The target is a helix-turn-helix transcriptional regulator from Pseudomonas.

Target sequence: MVSIQNNKKGNKRSQKNLHLSERTLKAIVDYIESEISLAISVSEMAEIATQSRFYFARTFRASTGRSPQSYVLDSRLRRAEFLLSETDISLSKIANDSGFNSHSYFTTTFKKRIGITPGQYRDLHR

Starting nanobody, numbered sequentially along the chain: ELQLVESGGGLVQAGGSLTVSCAASGDISNIKSMGWSRQAPGKERELVAEIIIKGNELYADTVKGRFTISRDNAKNTLYLQMNSLKPEDTAMYYCAAFKRGGYFIEPHWGQGTQVTVSG

The two are predicted to dock like this:
């Protein structure tokens, strides 16, 4: 069964439920940034939006162009980029401070998304 | 306020070439790098090329050898020379500037310029 949800005729599909308000989106982004080094729950993000988790995934993607999980991952990588360019702390500590549970996952994910390793990134931005 | 304005998009046949440009104006302080991303229908935005403040260049694997990024610092203008274009390169191309923010690198985007490659 393909979930073409709420595709019944009526006024429900004309509502602005496809996008998060600017205020709600900011609250979610603030939550992500304040918790960047810790576990981040998609359920908590949805609760901030007062939406079910499934519906939140749709409205968040409509608002940001990315899934909640992908957005969190991108935010962690942006934090890592900041630490790599602005500090001399170790790659292991950057992984932890950016919310990665392992140094190897951090390195692999960073290279996959950014195109070079964290060490290479630091060398280019010194 | 940083403003990024892209131009140069259009329709081009496969195998052809096109150059897009991006003029940066306003608050250009704290830019660490500039680049191009693209978004095809139904896909997420992906990085195409980036030029770091020190001049080093980064390219997505799918465009290496075909695309060249460059920057004219005197004009605050970023260029992407696209050669050997393929239908798969069809997308909206966005100029990006990556600024140092509080505790994060912050992306800033232009409105985009459409590149359409027909066979």
């Amino acid at each position: 069964m393909v979930s073409i949800q709420n595709n019944k005729k009526g006024n429900k599909r004309s509502q602005k439920n496809l996008h998060l308000s600017e205020r709600t989106l900011k609250a979610i982004v603030d939550y992500i940034e304040s918790e960047i080094s810790l576990a981040i729950s998609v359920s908590e993000m949805a609760e901030i939006a007062t939406q079910s988790r499934f519906y939140f995934a749709r409205t968040f993607r409509a608002s940001t162009g990315r899934s909640p999980q992908s957005y969190v991952l991108d935010s962690r990588l942006r934090r890592a980029e900041f630490l790599l360019s602005e500090t001399d702390i170790s790659l292991s500590k950057i992984a932890n401070d950016s919310g990665f549970n392992s140094h190897s996952y951090f390195t692999t994910t960073f290279k996959k998304r950014i195109g070079i390793t964290p060490g290479q990134y630091r060398d280019l931005h010194r | 306020e940083l403003q990024l304005v892209e131009s140069g998009g259009g329709l081009v046949q496969a195998g052809g070439s096109l150059t897009v440009s991006c003029a940066a104006s306003g608050d250009i302080s704290n830019i660490k790098s500039m680049g191009w991303s693209r978004q095809a229908p139904g896909k997420e935005r992906e990085l195409v090329a980036e030029i770091i403040i020190k001049g080093n260049e980064l390219y997505a694997d799918t465009v290496k050898g075909r695309f060249t990024i460059s920057r004219d610092n005197a004009k605050n203008t970023l260029y992407l020379q696209m050669n050997s274009l393929k239908p798969e390169d069809t997308a909206m191309y966005y100029c990006a500037a990556f600024k140092r923010g509080g505790y994060f690198i912050e992306p800033h985007w232009g409105q985009g310029t459409q590149v359409t490659v027909s066979g």

All structures and binding effects described here are computed predictions, not measurements.

## Mutant 1: position 52

Following mutation of I to T at position 52, in CDR2, the nanobody is predicted to bind far more tightly. I52 rests against target H125, whereas T52 contacts both L124 and H125. The smaller side chain may let its neighbours settle closer, since binder E50 gains a hydrogen bond to target H125, and binder N56 gains one to the target backbone at L124. T52 is carried forward.

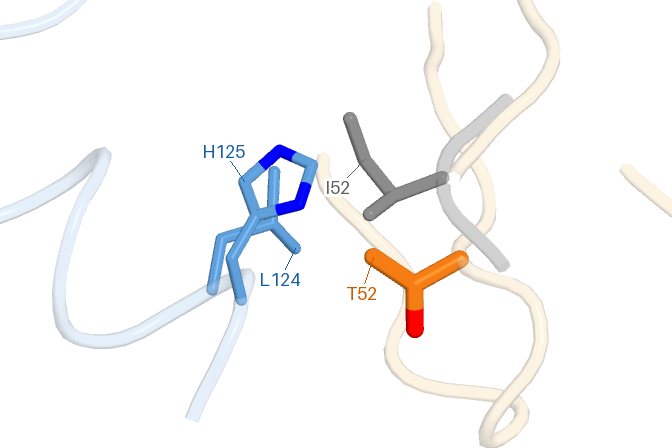
I to T at position 52, with the old side chain gray, the new one orange and target L124 and H125 blue. Throughout, dashed lines are the polar contacts of just the one model drawn; the text follows the consensus of the predictions, so the two can differ.

## Mutant 2: position 98

Changing F to R at position 98, in CDR3, is computed to be strongly unfavorable for binding. F98 has no stable contact with the target, and the mutant cannot be placed reliably, so the contacts offer no explanation. F98 stays.

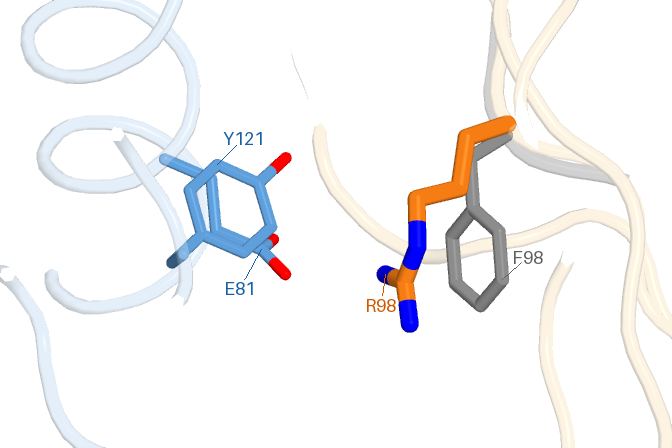
F to R at position 98, overlaid on the earlier pose, with target E81 and Y121.

## Mutant 3: position 105

Mutating I to Y at position 105, in CDR3, renders the modelled nanobody a much weaker binder. I105 lies against target E81 and F82 and forms a backbone-to-backbone hydrogen bond with R78. The mutant's binding geometry is uncertain, but the ring may be too bulky for this site. I105 is retained.

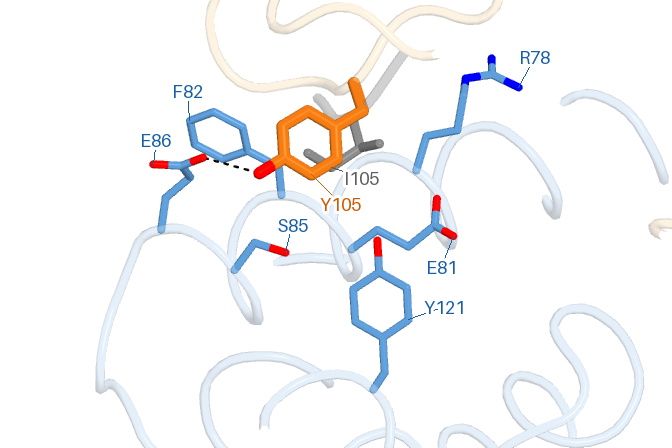
I to Y at position 105, with target R78, E81, F82 and nearby residues.

## Mutant 4: position 32

With K changed to G at position 32, in CDR1, affinity is estimated to be far below that of the best design so far. No reliable pose emerges, but glycine cannot replace the salt bridge from K32 to target E86, a plausible cause of the loss. K32 stays.

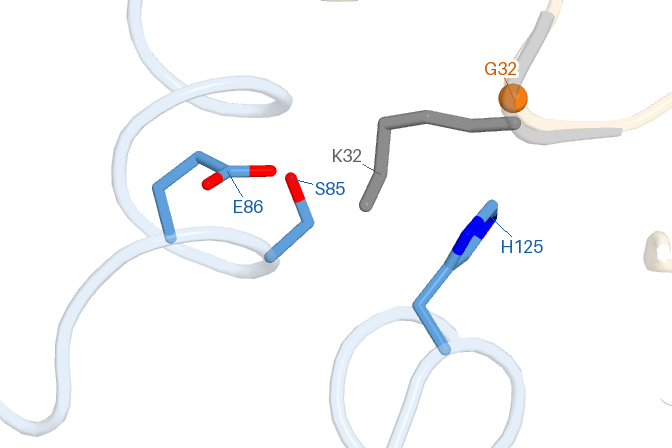
K to G at position 32, overlaid on the earlier pose, with target S85, E86 and H125.

## Mutant 5: positions 103 and 105

Following two CDR3 mutations, Y to G at position 103 and I to L at position 105, binding is expected to be much weaker. Both backbone hydrogen bonds survive, but position 103 loses its packing against target R79, and position 105 its packing against target F82. Either loss could matter, and neither mutation is kept.

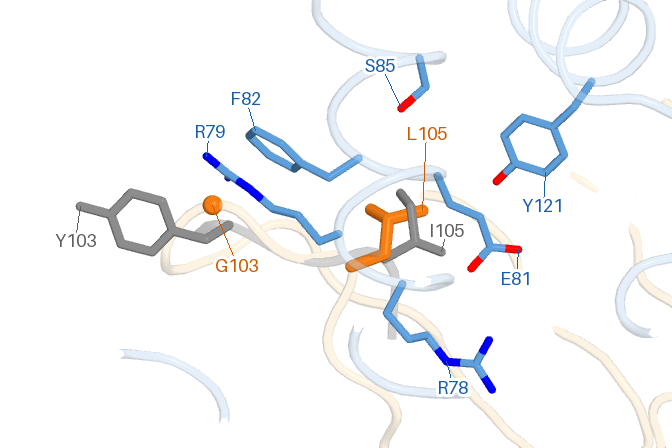
Y to G at position 103 and I to L at position 105, with target R78, R79, E81 and F82.

## Mutant 6: position 104

The predicted effect of F to I at position 104, in CDR3, is strongly unfavorable. The phenyl ring spans target E33, I36, R78 and R79, while isoleucine reaches only the two arginines. A broad side chain seems necessary to cover this patch, and F104 is retained.

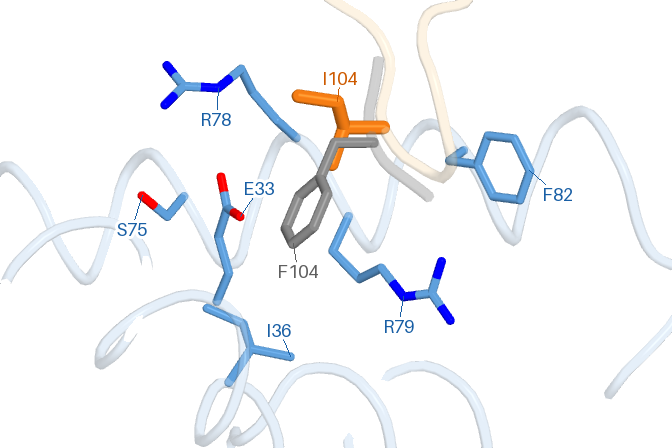
F to I at position 104, with target residues including E33, I36, R78 and R79.

## Mutant 7: positions 32 and 54

Together, K to S at position 32 and K to P at position 54 make predicted binding much weaker. K32 pairs with target E86, while K54, in CDR2, lies against target R126 and hydrogen-bonds to its backbone. The mutant has no dependable pose. Losing either lysine, or stiffening the loop with proline, could be responsible. Both lysines stay.

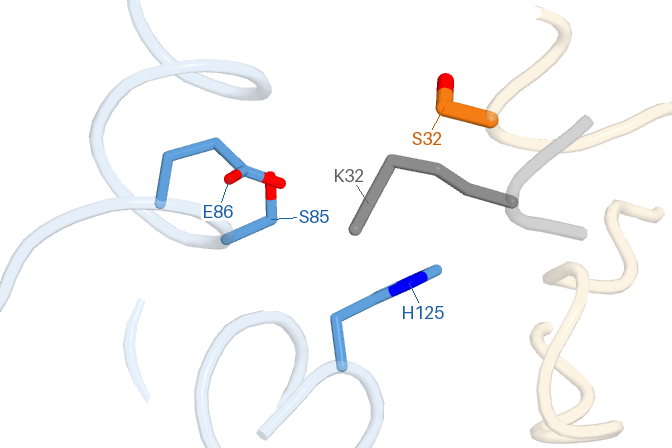
K to S at position 32, with target S85, E86 and H125.

## Mutant 8: position 101

With G changed to R at position 101, in CDR3, estimated affinity exceeds that of the best design so far. Glycine only grazes target F82, whereas arginine reaches target E33 to form a salt bridge, and binder Y103 gains packing against F82. These gains apparently outweigh two lost links, from binder R100 to target E86 and from binder E50 to target H125. R101 is carried forward.

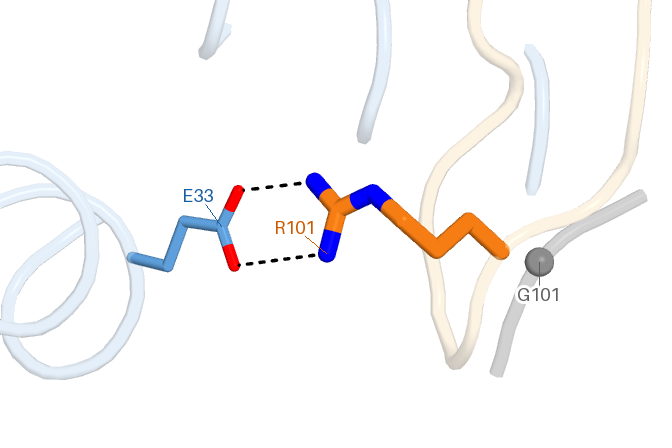
G to R at position 101, with target E33.

## Mutant 9: position 100

Following mutation of R to K at position 100, in CDR3, the nanobody is predicted to bind about as tightly as the best design so far. Both long, positive side chains lie against target F82. Lysine adds a salt bridge to target E86 without evident benefit, so R100 stays.

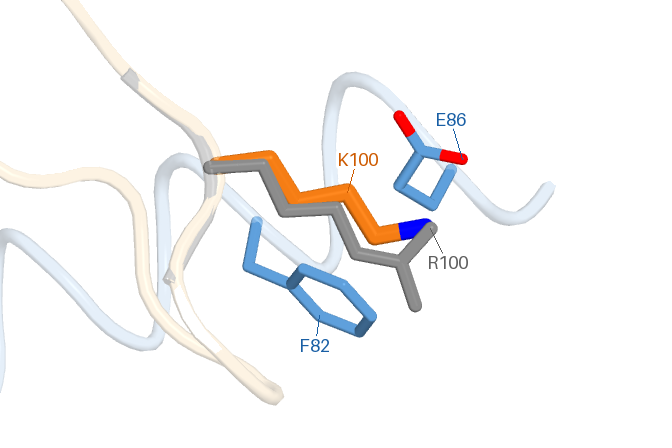
R to K at position 100, with target F82 and E86.

## Mutant 10: position 52

Changing T to Q at position 52 is computed to be highly unfavorable. Glutamine hydrogen-bonds to target H125, but both it and binder N56 lose their packing against target L124. Since isoleucine also fares worse than threonine, compact size probably matters more here than polarity alone. T52 is retained.

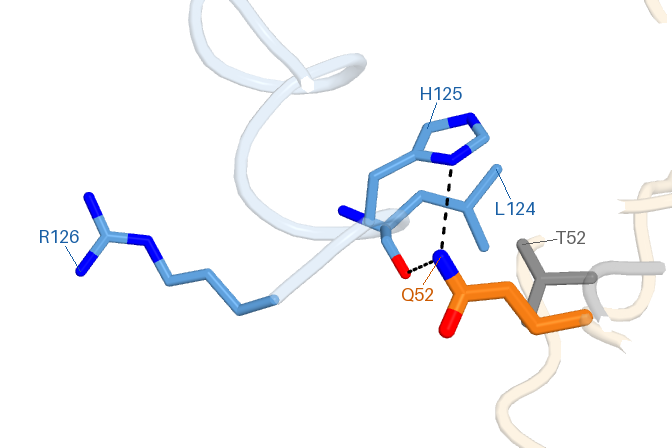
T to Q at position 52, with target L124, H125 and R126.

## Mutant 11: positions 56 and 57

In CDR2, N to V at position 56 and E to V at position 57 render the modelled nanobody far less potent at binding. V56 still contacts target L124 but lacks the amide that hydrogen-bonds to the backbone of L124 and R126. Position 57 only brushes the target either way, so position 56 is the likelier cause, though it is not tested alone. Neither mutation is kept.

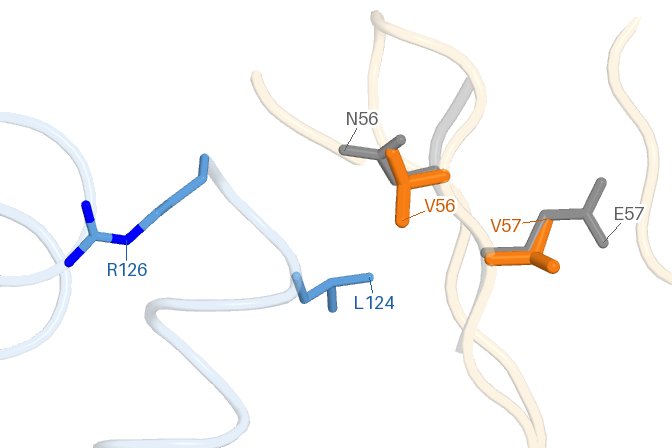
N to V at position 56 and E to V at position 57, with target L124 and R126.

## Mutant 12: position 103

With Y changed to Q at position 103, estimated affinity is close to that of the best design so far. Glutamine preserves the backbone hydrogen bond to target R79 and the packing against F82, which may be what counts. Its extra contacts with R79 bring no clear gain, and Y103 stays.

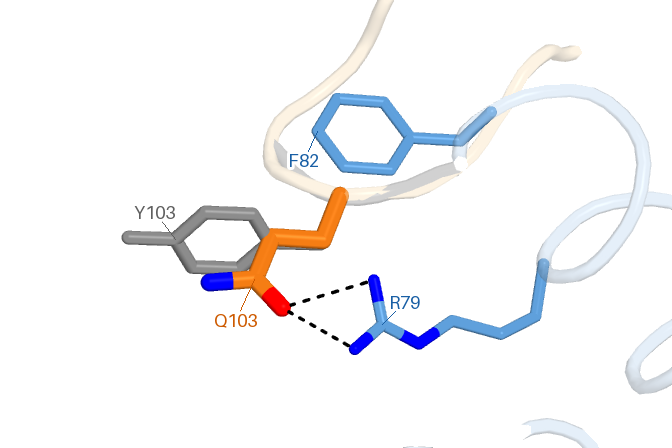
Y to Q at position 103, with target R79 and F82.

## Mutant 13: position 103

Following mutation of Y to D at position 103, binding is expected to remain about the same. Aspartate keeps tyrosine's contacts and adds a salt bridge to target R79. The cost of stripping water from the charges may offset their attraction. Y103 is again retained.

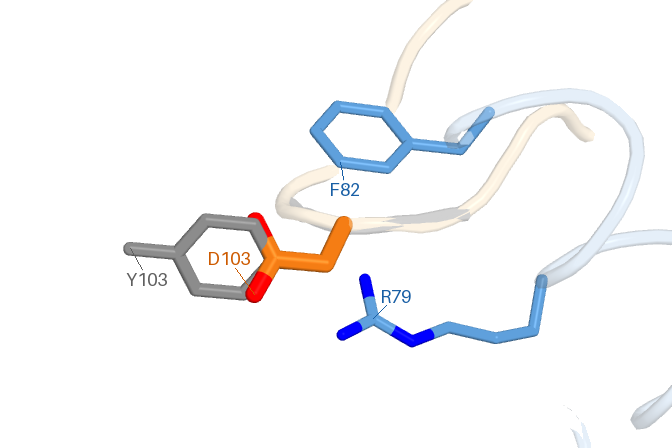
Y to D at position 103, with target R79 and F82.

## Mutant 14: position 57

Changing E to A at position 57 has essentially no predicted effect on binding. Both residues only skim target L124, suggesting that this side chain contributes little. Binder E50 regains its hydrogen bond to target H125, to no apparent advantage. E57 stays.

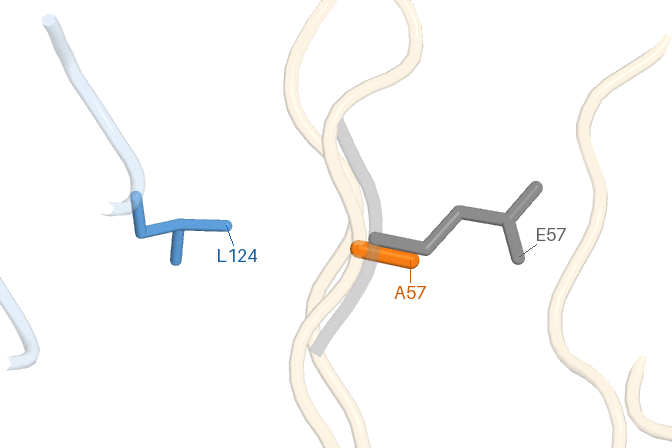
E to A at position 57, with target L124.

## Mutant 15: position 107

Mutating P to Q at position 107, in CDR3, leaves modelled binding neither clearly stronger nor weaker. Proline rests against target R78, while glutamine makes only glancing contact with R78, E81 and I114. That packing appears dispensable, but the mutation is not kept.

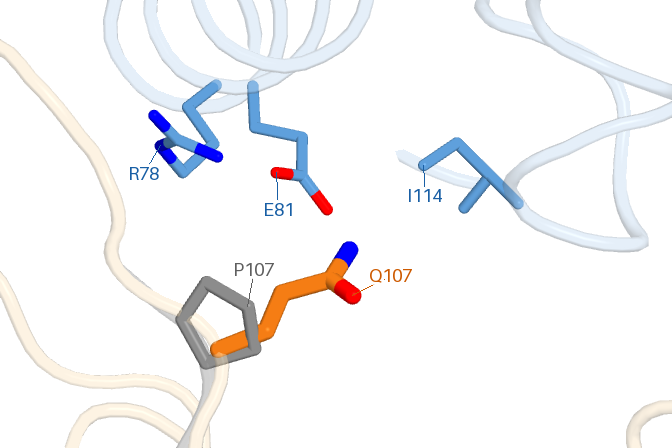
P to Q at position 107, with target R78, E81 and I114.

## Mutant 16: positions 98 and 106

With F changed to R at position 98 and E to D at position 106, both in CDR3, affinity is estimated to be higher than that of the best design so far. Where F98 has no stable contact, R98 forms a salt bridge with target E81 and lies against Y121. Position 106 scarcely meets target R78 before or after.

R98 fares badly in mutant 2, so its effect evidently depends on context. The shorter D106, the R101 acquired since, or both may help accommodate it. Both mutations are kept.

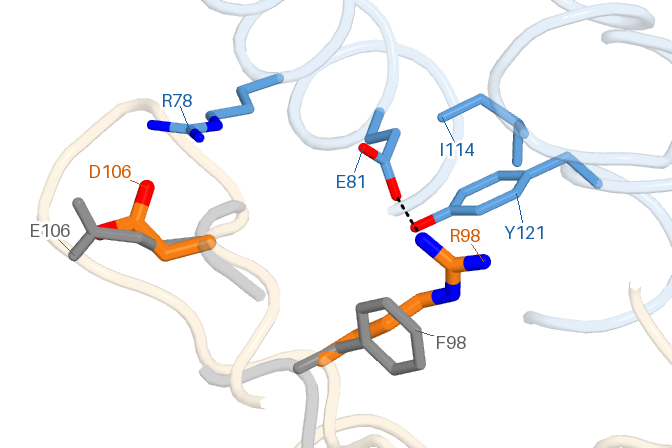
F to R at position 98 and E to D at position 106, with target R78, E81, I114 and Y121.

## What the target wants

The best design overall carries T52, R98, R101 and D106, and is predicted to bind far more tightly than the starting nanobody, with a confidently modelled interface.

Final sequence: ELQLVESGGGLVQAGGSLTVSCAASGDISNIKSMGWSRQAPGKERELVAEITIKGNELYADTVKGRFTISRDNAKNTLYLQMNSLKPEDTAMYYCAARKRRGYFIDPHWGQGTQVTVSG

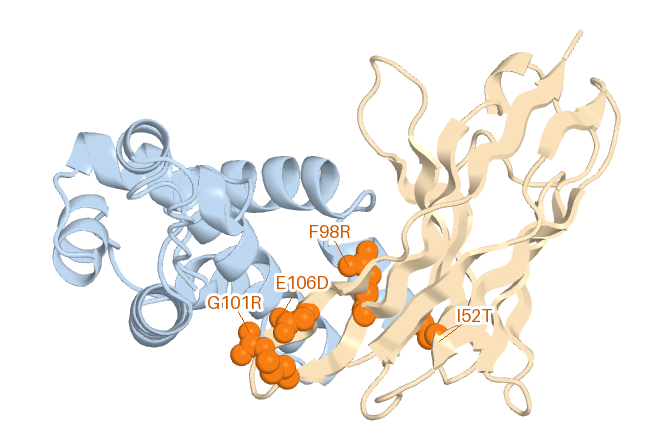
The final complex, with the target pale blue, the binder pale orange and the side chains that differ from the start as orange spheres.

The predictions favor positive binder side chains facing the target's glutamates: K32 and R or K at position 100 toward E86, R101 toward E33, and R98 toward E81, the last supported only alongside R101 and D106. They also favor aromatic F104 across target E33, I36, R78 and R79, and branched I105 against target E81 and F82. In CDR2, compact T52 and hydrogen-bonding N56 appear to suit the target's end, from L124 to R126.

The models argue against larger residues at position 52, glycine at 32, isoleucine at 104 and tyrosine at 105. Binder positions 57, 103 and 107 tolerate the single mutations tried, and an added salt bridge or hydrogen bond does not by itself ensure tighter predicted binding.